Side-chain changes at a nanobody interface with a DUF3077 protein

A helical isoleucine of the target, a DUF3077 domain-containing protein from Gammaproteobacteria, lay where the CDR2 and CDR3 loops of a nanobody binder converged. No experiment supported the structures or binding outcomes described here; all were computed predictions.

The target sequence was: MKKIVPDPPDSFPIPYISIIADLSLEDAKAHAAALMDSLSGTIELYLSTGAEDQRNVLLDNMGILTELLRALFGHMSTLERVHE

The starting binder sequence was: EVQLVESGGGVVQPGRSLRLSCAASGFLFSIYNMHWVRQAPGKGLEWIGNIFPNGLLAYNPSLKSLVTISRDDSTNTLYLQMNSLRAEDTAIYYCARQVGPKLSYSSLYWGKGTLVTVSS

Co-folded model of the target and the binder:
Amino acid sequence: MKKIVPDPPDSFPIPYISIIADLSLEDAKAHAAALMDSLSGTIELYLSTGAEDQRNVLLDNMGILTELLRALFGHMSTLERVHE
Amino acid sequence: EVQLVESGGGVVQPGRSLRLSCAASGFLFSIYNMHWVRQAPGKGLEWIGNIFPNGLLAYNPSLKSLVTISRDDSTNTLYLQMNSLRAEDTAIYYCARQVGPKLSYSSLYWGKGTLVTVSS
């Protein structure tokens, strides 16, 4: 068993924030809808899964999706302020 | 034992396409968020993108037009399609499994990597 782990990265998370920075308001809304669909699908898997360890993984996924949605809505708020 | 084994690397001419595979075993592949990350010689890690269990994709904006990530849960396989390759795409390409709720390189379980060399 040996996991190859490159040198520790910079302290920043994986650059999802840079993904959303270039999105127009319209594209950001489309991405928000896709994230919501993914969250709904993850909840459905959670409800259909009996094993506790698998359910915990799905909860972790929901947390990630929620953080991405929060960042995206923040970006959309910025865009709306610029275009008012 | 959790294993991630990348394949499909090698030498390829600029402008050509290459498809990398990652064979996963030892865990229920279908419920994990999976990532591709690369490291060019002498450079830091560069995240390529990820795919969630339901197929939702996110890509590094600088690579978005060059790559496609897909998964086949029936064969426990993650794929990376790369098009219009350039010398700057020369790197070790890693398949990685999300561990826990944090989105960071230190929160990944890494594969062994496969070397892609794009030579003029």

Numbering ran sequentially along each chain, following no antibody scheme. The isoleucine, target Ile64, initially met binder Phe52, Gln98 and Leu103. Each mutant was built on and compared with the baseline, the best design up to that point, and only improvements were carried forward.

Modelling Ile31Asp suggested far poorer binding. In CDR1, the isoleucine had rested against target Gln54, Val57 and Leu58, with a backbone hydrogen bond to target Asn61. The mutant could not be placed reliably on the target, perhaps because a short, charged side chain suited this largely nonpolar patch badly.

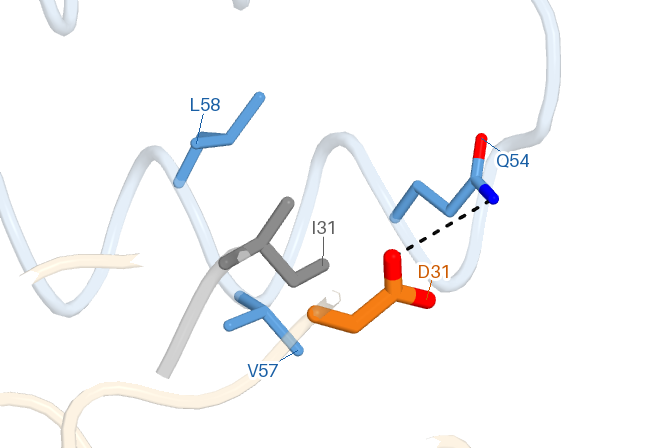
Ile31Asp is shown near target Gln54, Val57 and Leu58, with the old side chain gray, the new one orange and target residues blue. Dashes in these pictures mark polar contacts in a single prediction; the discussion ignores those that don't recur across predictions.

Given Ser106Arg, the binder was expected to bind much as before. The CDR3 serine had no lasting contact, whereas arginine formed a salt bridge with target Asp10. The cost of desolvating both charges may have offset their attraction.

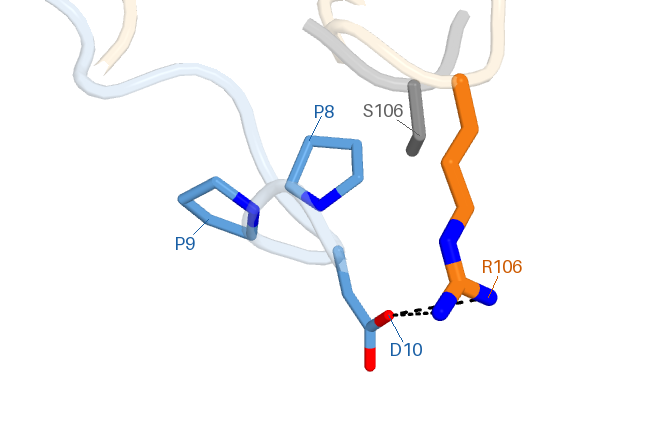
Ser106Arg is shown beside target Pro8, Pro9 and Asp10.

With Asn54Phe, predicted affinity rose far above the baseline. The CDR2 asparagine had touched and hydrogen-bonded to target Ser38, while phenylalanine lay against target Gly41 and Leu45. Glycine leaves room on a helix surface, and a ring covering that space beside a leucine plausibly outweighed the lost hydrogen bond. Binder Trp47 also lost contact with target Pro15. This mutant became the baseline.

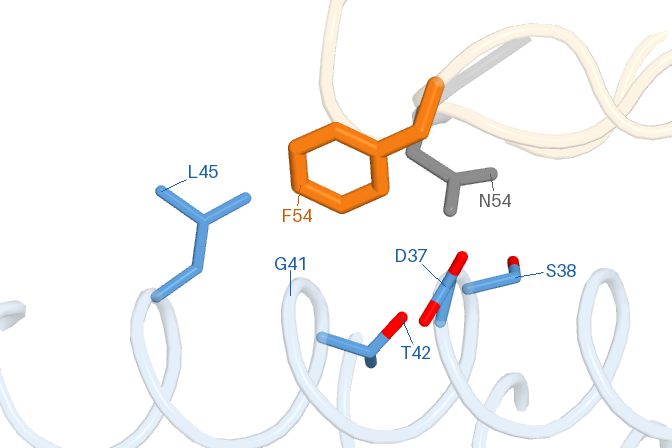
Asn54Phe is shown with target Ser38, Gly41, Thr42 and Leu45.

The computed effect of Ala58Leu on affinity was beneficial. In the baseline this CDR2 alanine only grazed target Ile19, but leucine reached target Tyr16, probably burying more nonpolar surface against the aromatic ring. The change joined Asn54Phe in the baseline.

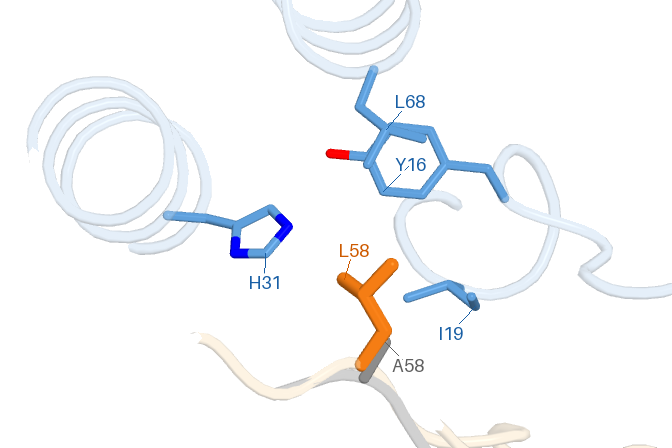
Ala58Leu is shown among target Tyr16, Ile19, His31 and Leu68.

For Ser104Arg, predicted affinity came out essentially flat. The CDR3 serine had brushed target Pro13, and arginine made similarly faint contact with target Ser11 and Phe12, apparently finding no firm partner in that loop.

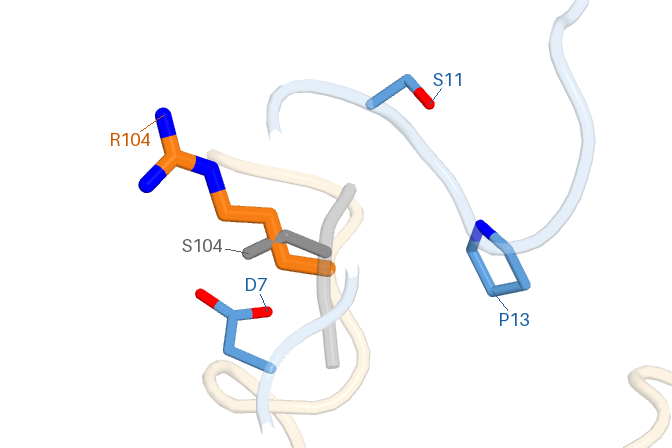
Ser104Arg is shown near target Asp7, Ser11 and Pro13.

Tyr32Val with Tyr105Val appeared to have little effect on modelled binding. In CDR1, valine at position 32 kept only a trace of the tyrosine's contact with target Val57. In CDR3, position 105 exchanged target Pro8 and Pro13 for packing and a hydrogen bond between backbones at target Phe12. Losses and gains may have cancelled, or neither may have mattered much.

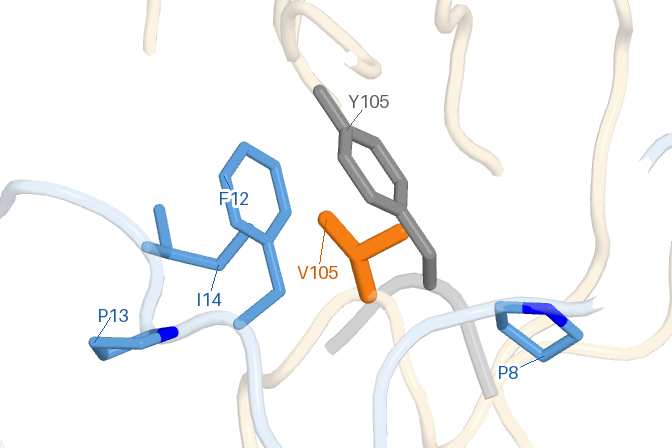
Tyr105Val is shown with target Pro8, Phe12, Pro13 and Ile14.

Calculations on Phe54Gly with Gly100Trp suggested poorer binding. Glycine at binder position 54 gave up target Gly41 and Leu45. In CDR3, Gly100 had skimmed target Asp60 and Ile64, and tryptophan, despite its bulk, merely skimmed the latter. Loss of the phenyl ring was a plausible cause, although the changes were not examined separately.

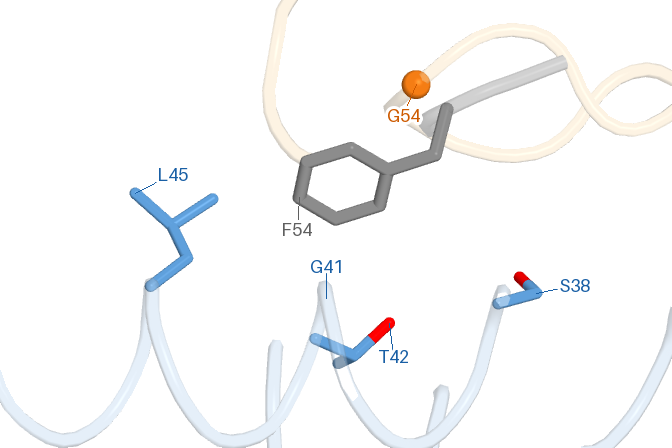
Phe54Gly is shown beside target Ser38, Gly41, Thr42 and Leu45.

A binder carrying Leu103Tyr was predicted to bind about as well as the baseline. Both CDR3 side chains lay against target Phe12 and Ile64, so the larger ring seemed to fit without adding a partner.

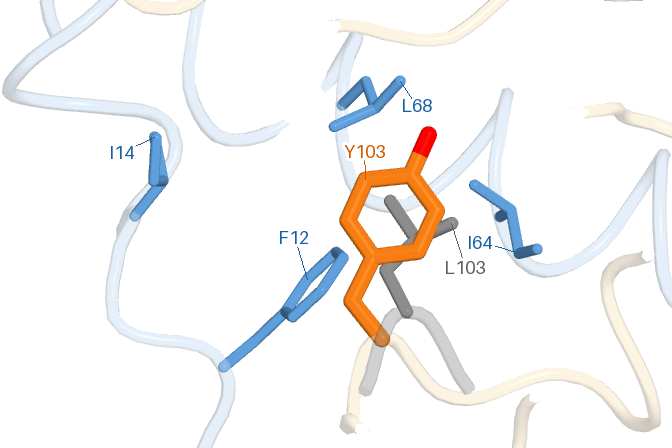
Leu103Tyr is shown among target Phe12, Ile14, Ile64 and Leu68.

With Ser104Val and Tyr109Gln, computed affinity was neither appreciably raised nor lowered. Valine replaced the serine's glancing contact at target Pro13 with firmer contact at Phe12. Further along CDR3, glutamine lost the tyrosine's contacts with target Met1 and Lys2. The individual effects could have been small or opposed.

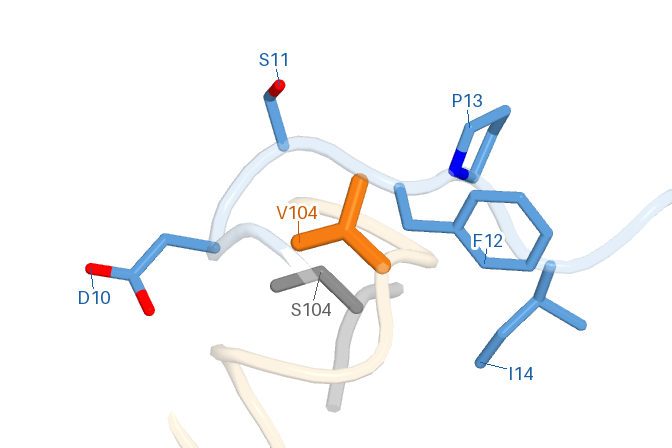
Ser104Val is shown along the target loop from Asp10 to Ile14.

No real effect on affinity was expected from Tyr109Ser. Serine also let go of target Met1 and Lys2, which implied that the tyrosine had gained little from them. Chain ends are often mobile and tend to make poor anchors.

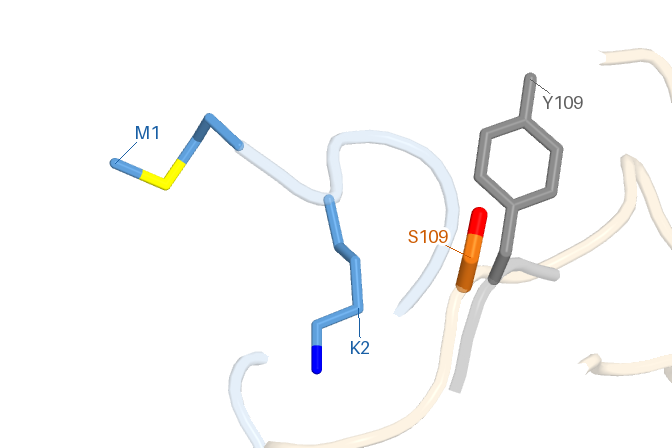
Tyr109Ser is shown near target Met1 and Lys2.

For Tyr109Glu, the affinity prediction stayed roughly level. Glutamate lost the same contacts and formed no stable pairing with target Lys2, despite its opposite charge. Binder Trp47 also parted from target Ile14, at no evident cost.

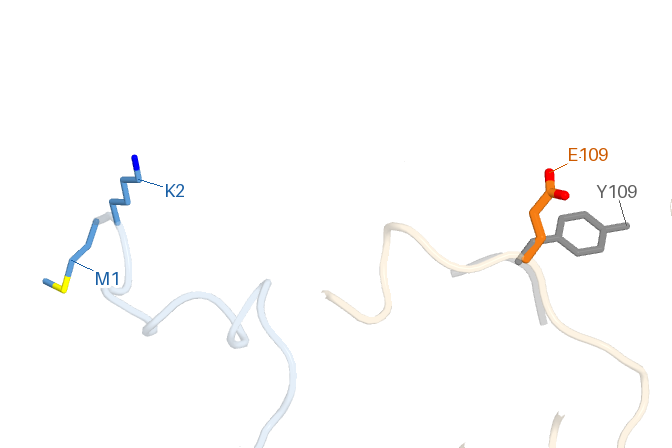
Tyr109Glu is shown with target Met1 and Lys2.

Phe52Leu appeared to impair modelled binding. The CDR2 phenylalanine had spanned target Ile64, Leu65 and Leu68, of which leucine retained only Leu65. Nearby, binder Phe54 shifted from target Leu45 to Thr42, and binder Leu56 lost target Ser38. The ring probably both covered this hydrophobic helix face and helped seat its neighbours.

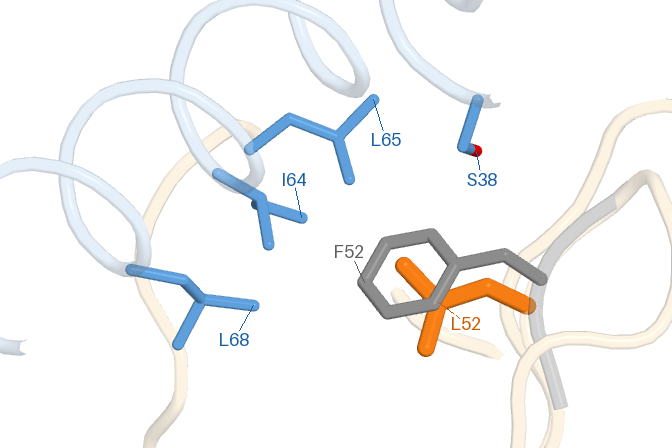
Phe52Leu is shown beside target Ser38, Ile64, Leu65 and Leu68.

Modelling Asn33Val with Tyr109Ile suggested better binding. In CDR1, asparagine had lightly touched target Asn61 and Ile64, and valine grazed only Asn61. Isoleucine at binder position 109 lost target Met1 and Lys2 and found no regular partner. These contacts did not explain the gain, and neither change could be credited alone. Both entered the baseline.

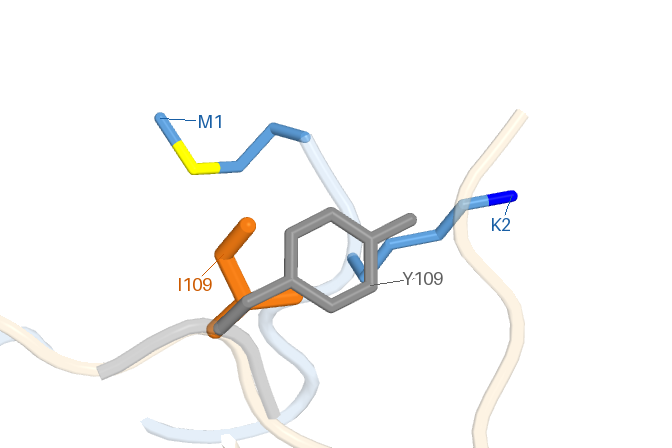
Tyr109Ile is shown near target Met1 and Lys2.

Given Ile31Glu, the binder was expected to bind less well. Glutamate preserved the contacts with target Gln54 and Leu58 and the backbone hydrogen bond to Asn61. It lost target Val57, while reaching target Leu45 and hydrogen-bonding to Gln54. As with aspartate, placing a charge among nonpolar residues was probably costly. The longer glutamate may have been easier to accommodate, though the two were tried on different baselines.

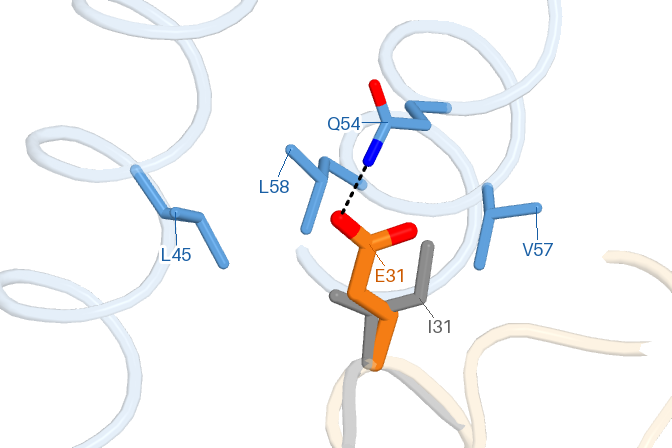
Ile31Glu is shown among target Leu45, Gln54, Val57 and Leu58.

When Phe52Leu was made on the updated baseline, predicted affinity was lowered. Phenylalanine had contacted target Ile64 and Leu65, and leucine again held only Leu65. Binder Leu103 lost target Phe12 but gained a hydrogen bond between its backbone and that of target Ile14, which binder Tyr105 also now touched. These adjustments apparently did not make up for the missing ring.

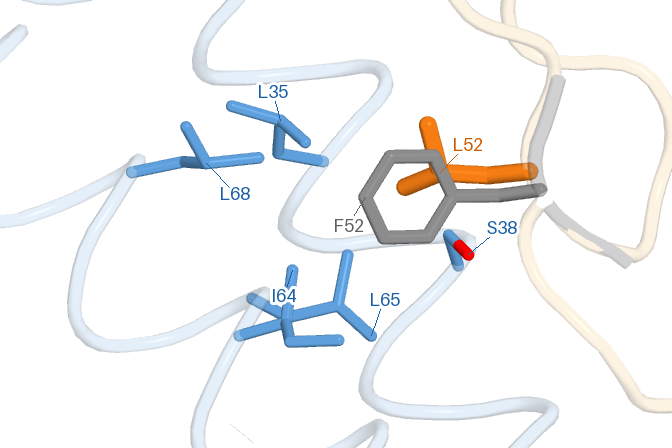
Phe52Leu is shown with target Leu35, Ser38, Ile64, Leu65 and Leu68.

The computed effect of Leu108Trp on affinity was detrimental. The CDR3 leucine had no persistent contact, whereas tryptophan reached target Ile14. Binder framework residues Val37 and Leu45 now met target Phe12, and binder Tyr105 hydrogen-bonded to its backbone. However, binder Gln98 and Leu103 both lost target Ile64, and Leu103 also lost target Phe12. The bulky ring seemed to gain loop contacts at the expense of more useful ones on the helix.

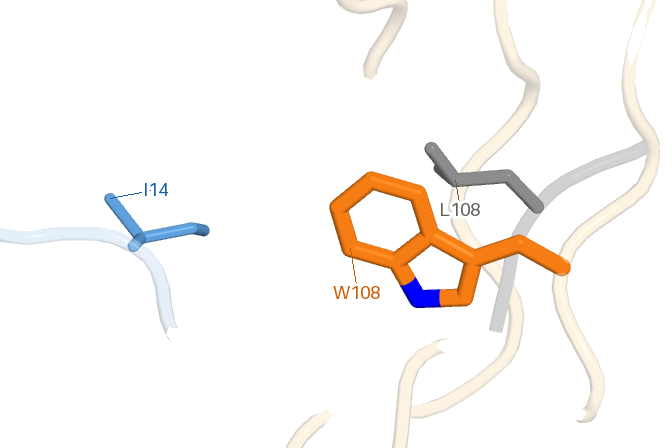
Leu108Trp is shown beside target Ile14.

For Leu103Ile, predicted affinity remained about the same. Isoleucine kept target Phe12 and Ile64 and added Pro13. Together with the tyrosine mutant, this suggested that the position accepted large hydrophobic side chains of several shapes.

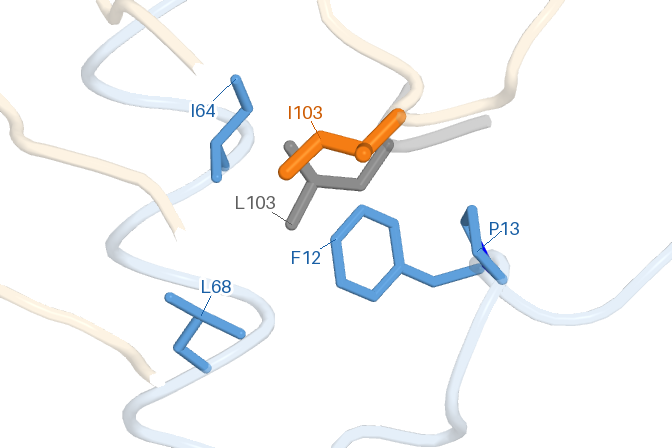
Leu103Ile is shown among target Phe12, Pro13, Ile64 and Leu68.

Phe52Trp with Ser104Gln appeared to leave modelled binding largely unchanged. Tryptophan retained target Ile64 and Leu65 and added Asn61, while glutamine settled on target Ser11 in place of the serine's faint contacts from Asp10 to Pro13. Binder Leu58 lost target Tyr16, and binder Gln98 lost target Ile64. The result was consistent with a preference for an aromatic ring at position 52, although that change was not isolated.

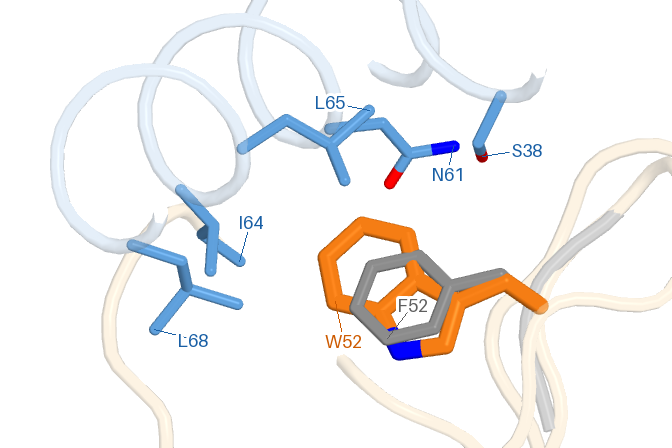
Phe52Trp is shown with target Ser38, Asn61, Ile64, Leu65 and Leu68.

Calculations on Ser104Thr suggested essentially unchanged binding. Serine had skirted the target loop from Asp10 to Pro13, and threonine only brushed Asp10 and Phe12. Like the other replacements here, it pointed to a tolerant position at the interface edge.

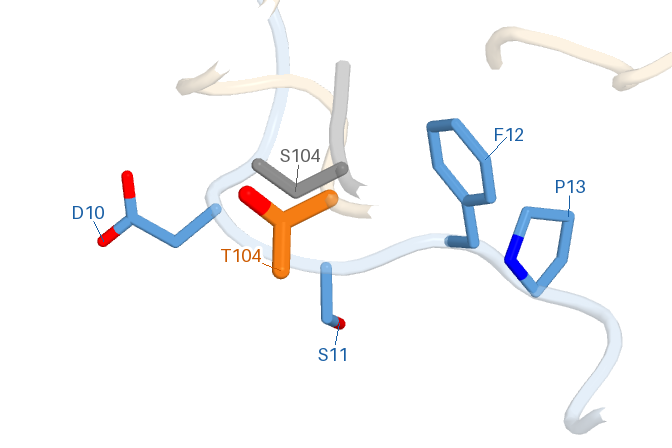
Ser104Thr is shown near target Asp10, Ser11, Phe12 and Pro13.

The best design overall combined Asn33Val, Asn54Phe, Ala58Leu and Tyr109Ile. It was predicted to bind far better than the starting binder, and its interface was modelled with confidence.

Its sequence was: EVQLVESGGGVVQPGRSLRLSCAASGFLFSIYVMHWVRQAPGKGLEWIGNIFPFGLLLYNPSLKSLVTISRDDSTNTLYLQMNSLRAEDTAIYYCARQVGPKLSYSSLIWGKGTLVTVSS

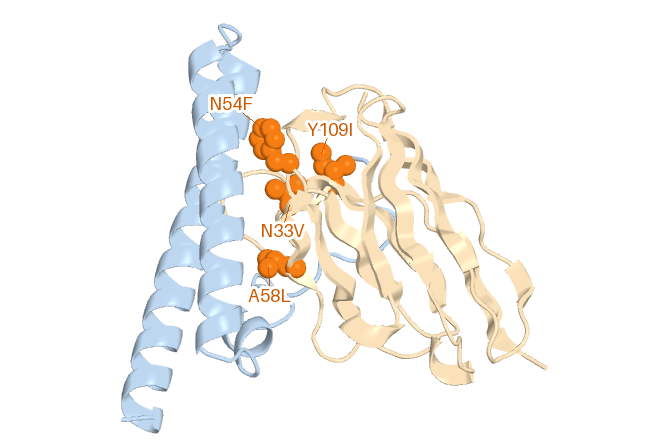
The whole final complex is shown with the target pale blue, the binder pale orange and the side chains that differ from the start as orange spheres.

Taken together, the predictions favored hydrophobic coverage of the target's helices, chiefly by CDR2. The preferred binder had phenylalanine at position 54 over target Gly41 and Leu45, an aromatic ring at 52 against target Ile64 and Leu65, and leucine at 58 against target Tyr16. In CDR1, isoleucine at 31 suited the patch around target Val57 and Leu58. In CDR3, leucine, isoleucine and tyrosine at 103 served about equally in bridging target Phe12 and Ile64. Binder Val33 and Ile109 were favored as a pair, for reasons that remained unclear.

The predictions argued against acidic residues at binder position 31, leucine at 52, tryptophan at 108, and the combination of glycine at 54 with tryptophan at 100. They offered little reward for a salt bridge to target Asp10, for varying binder position 104 beside the target's loop, or for holding on to the target's amino terminus.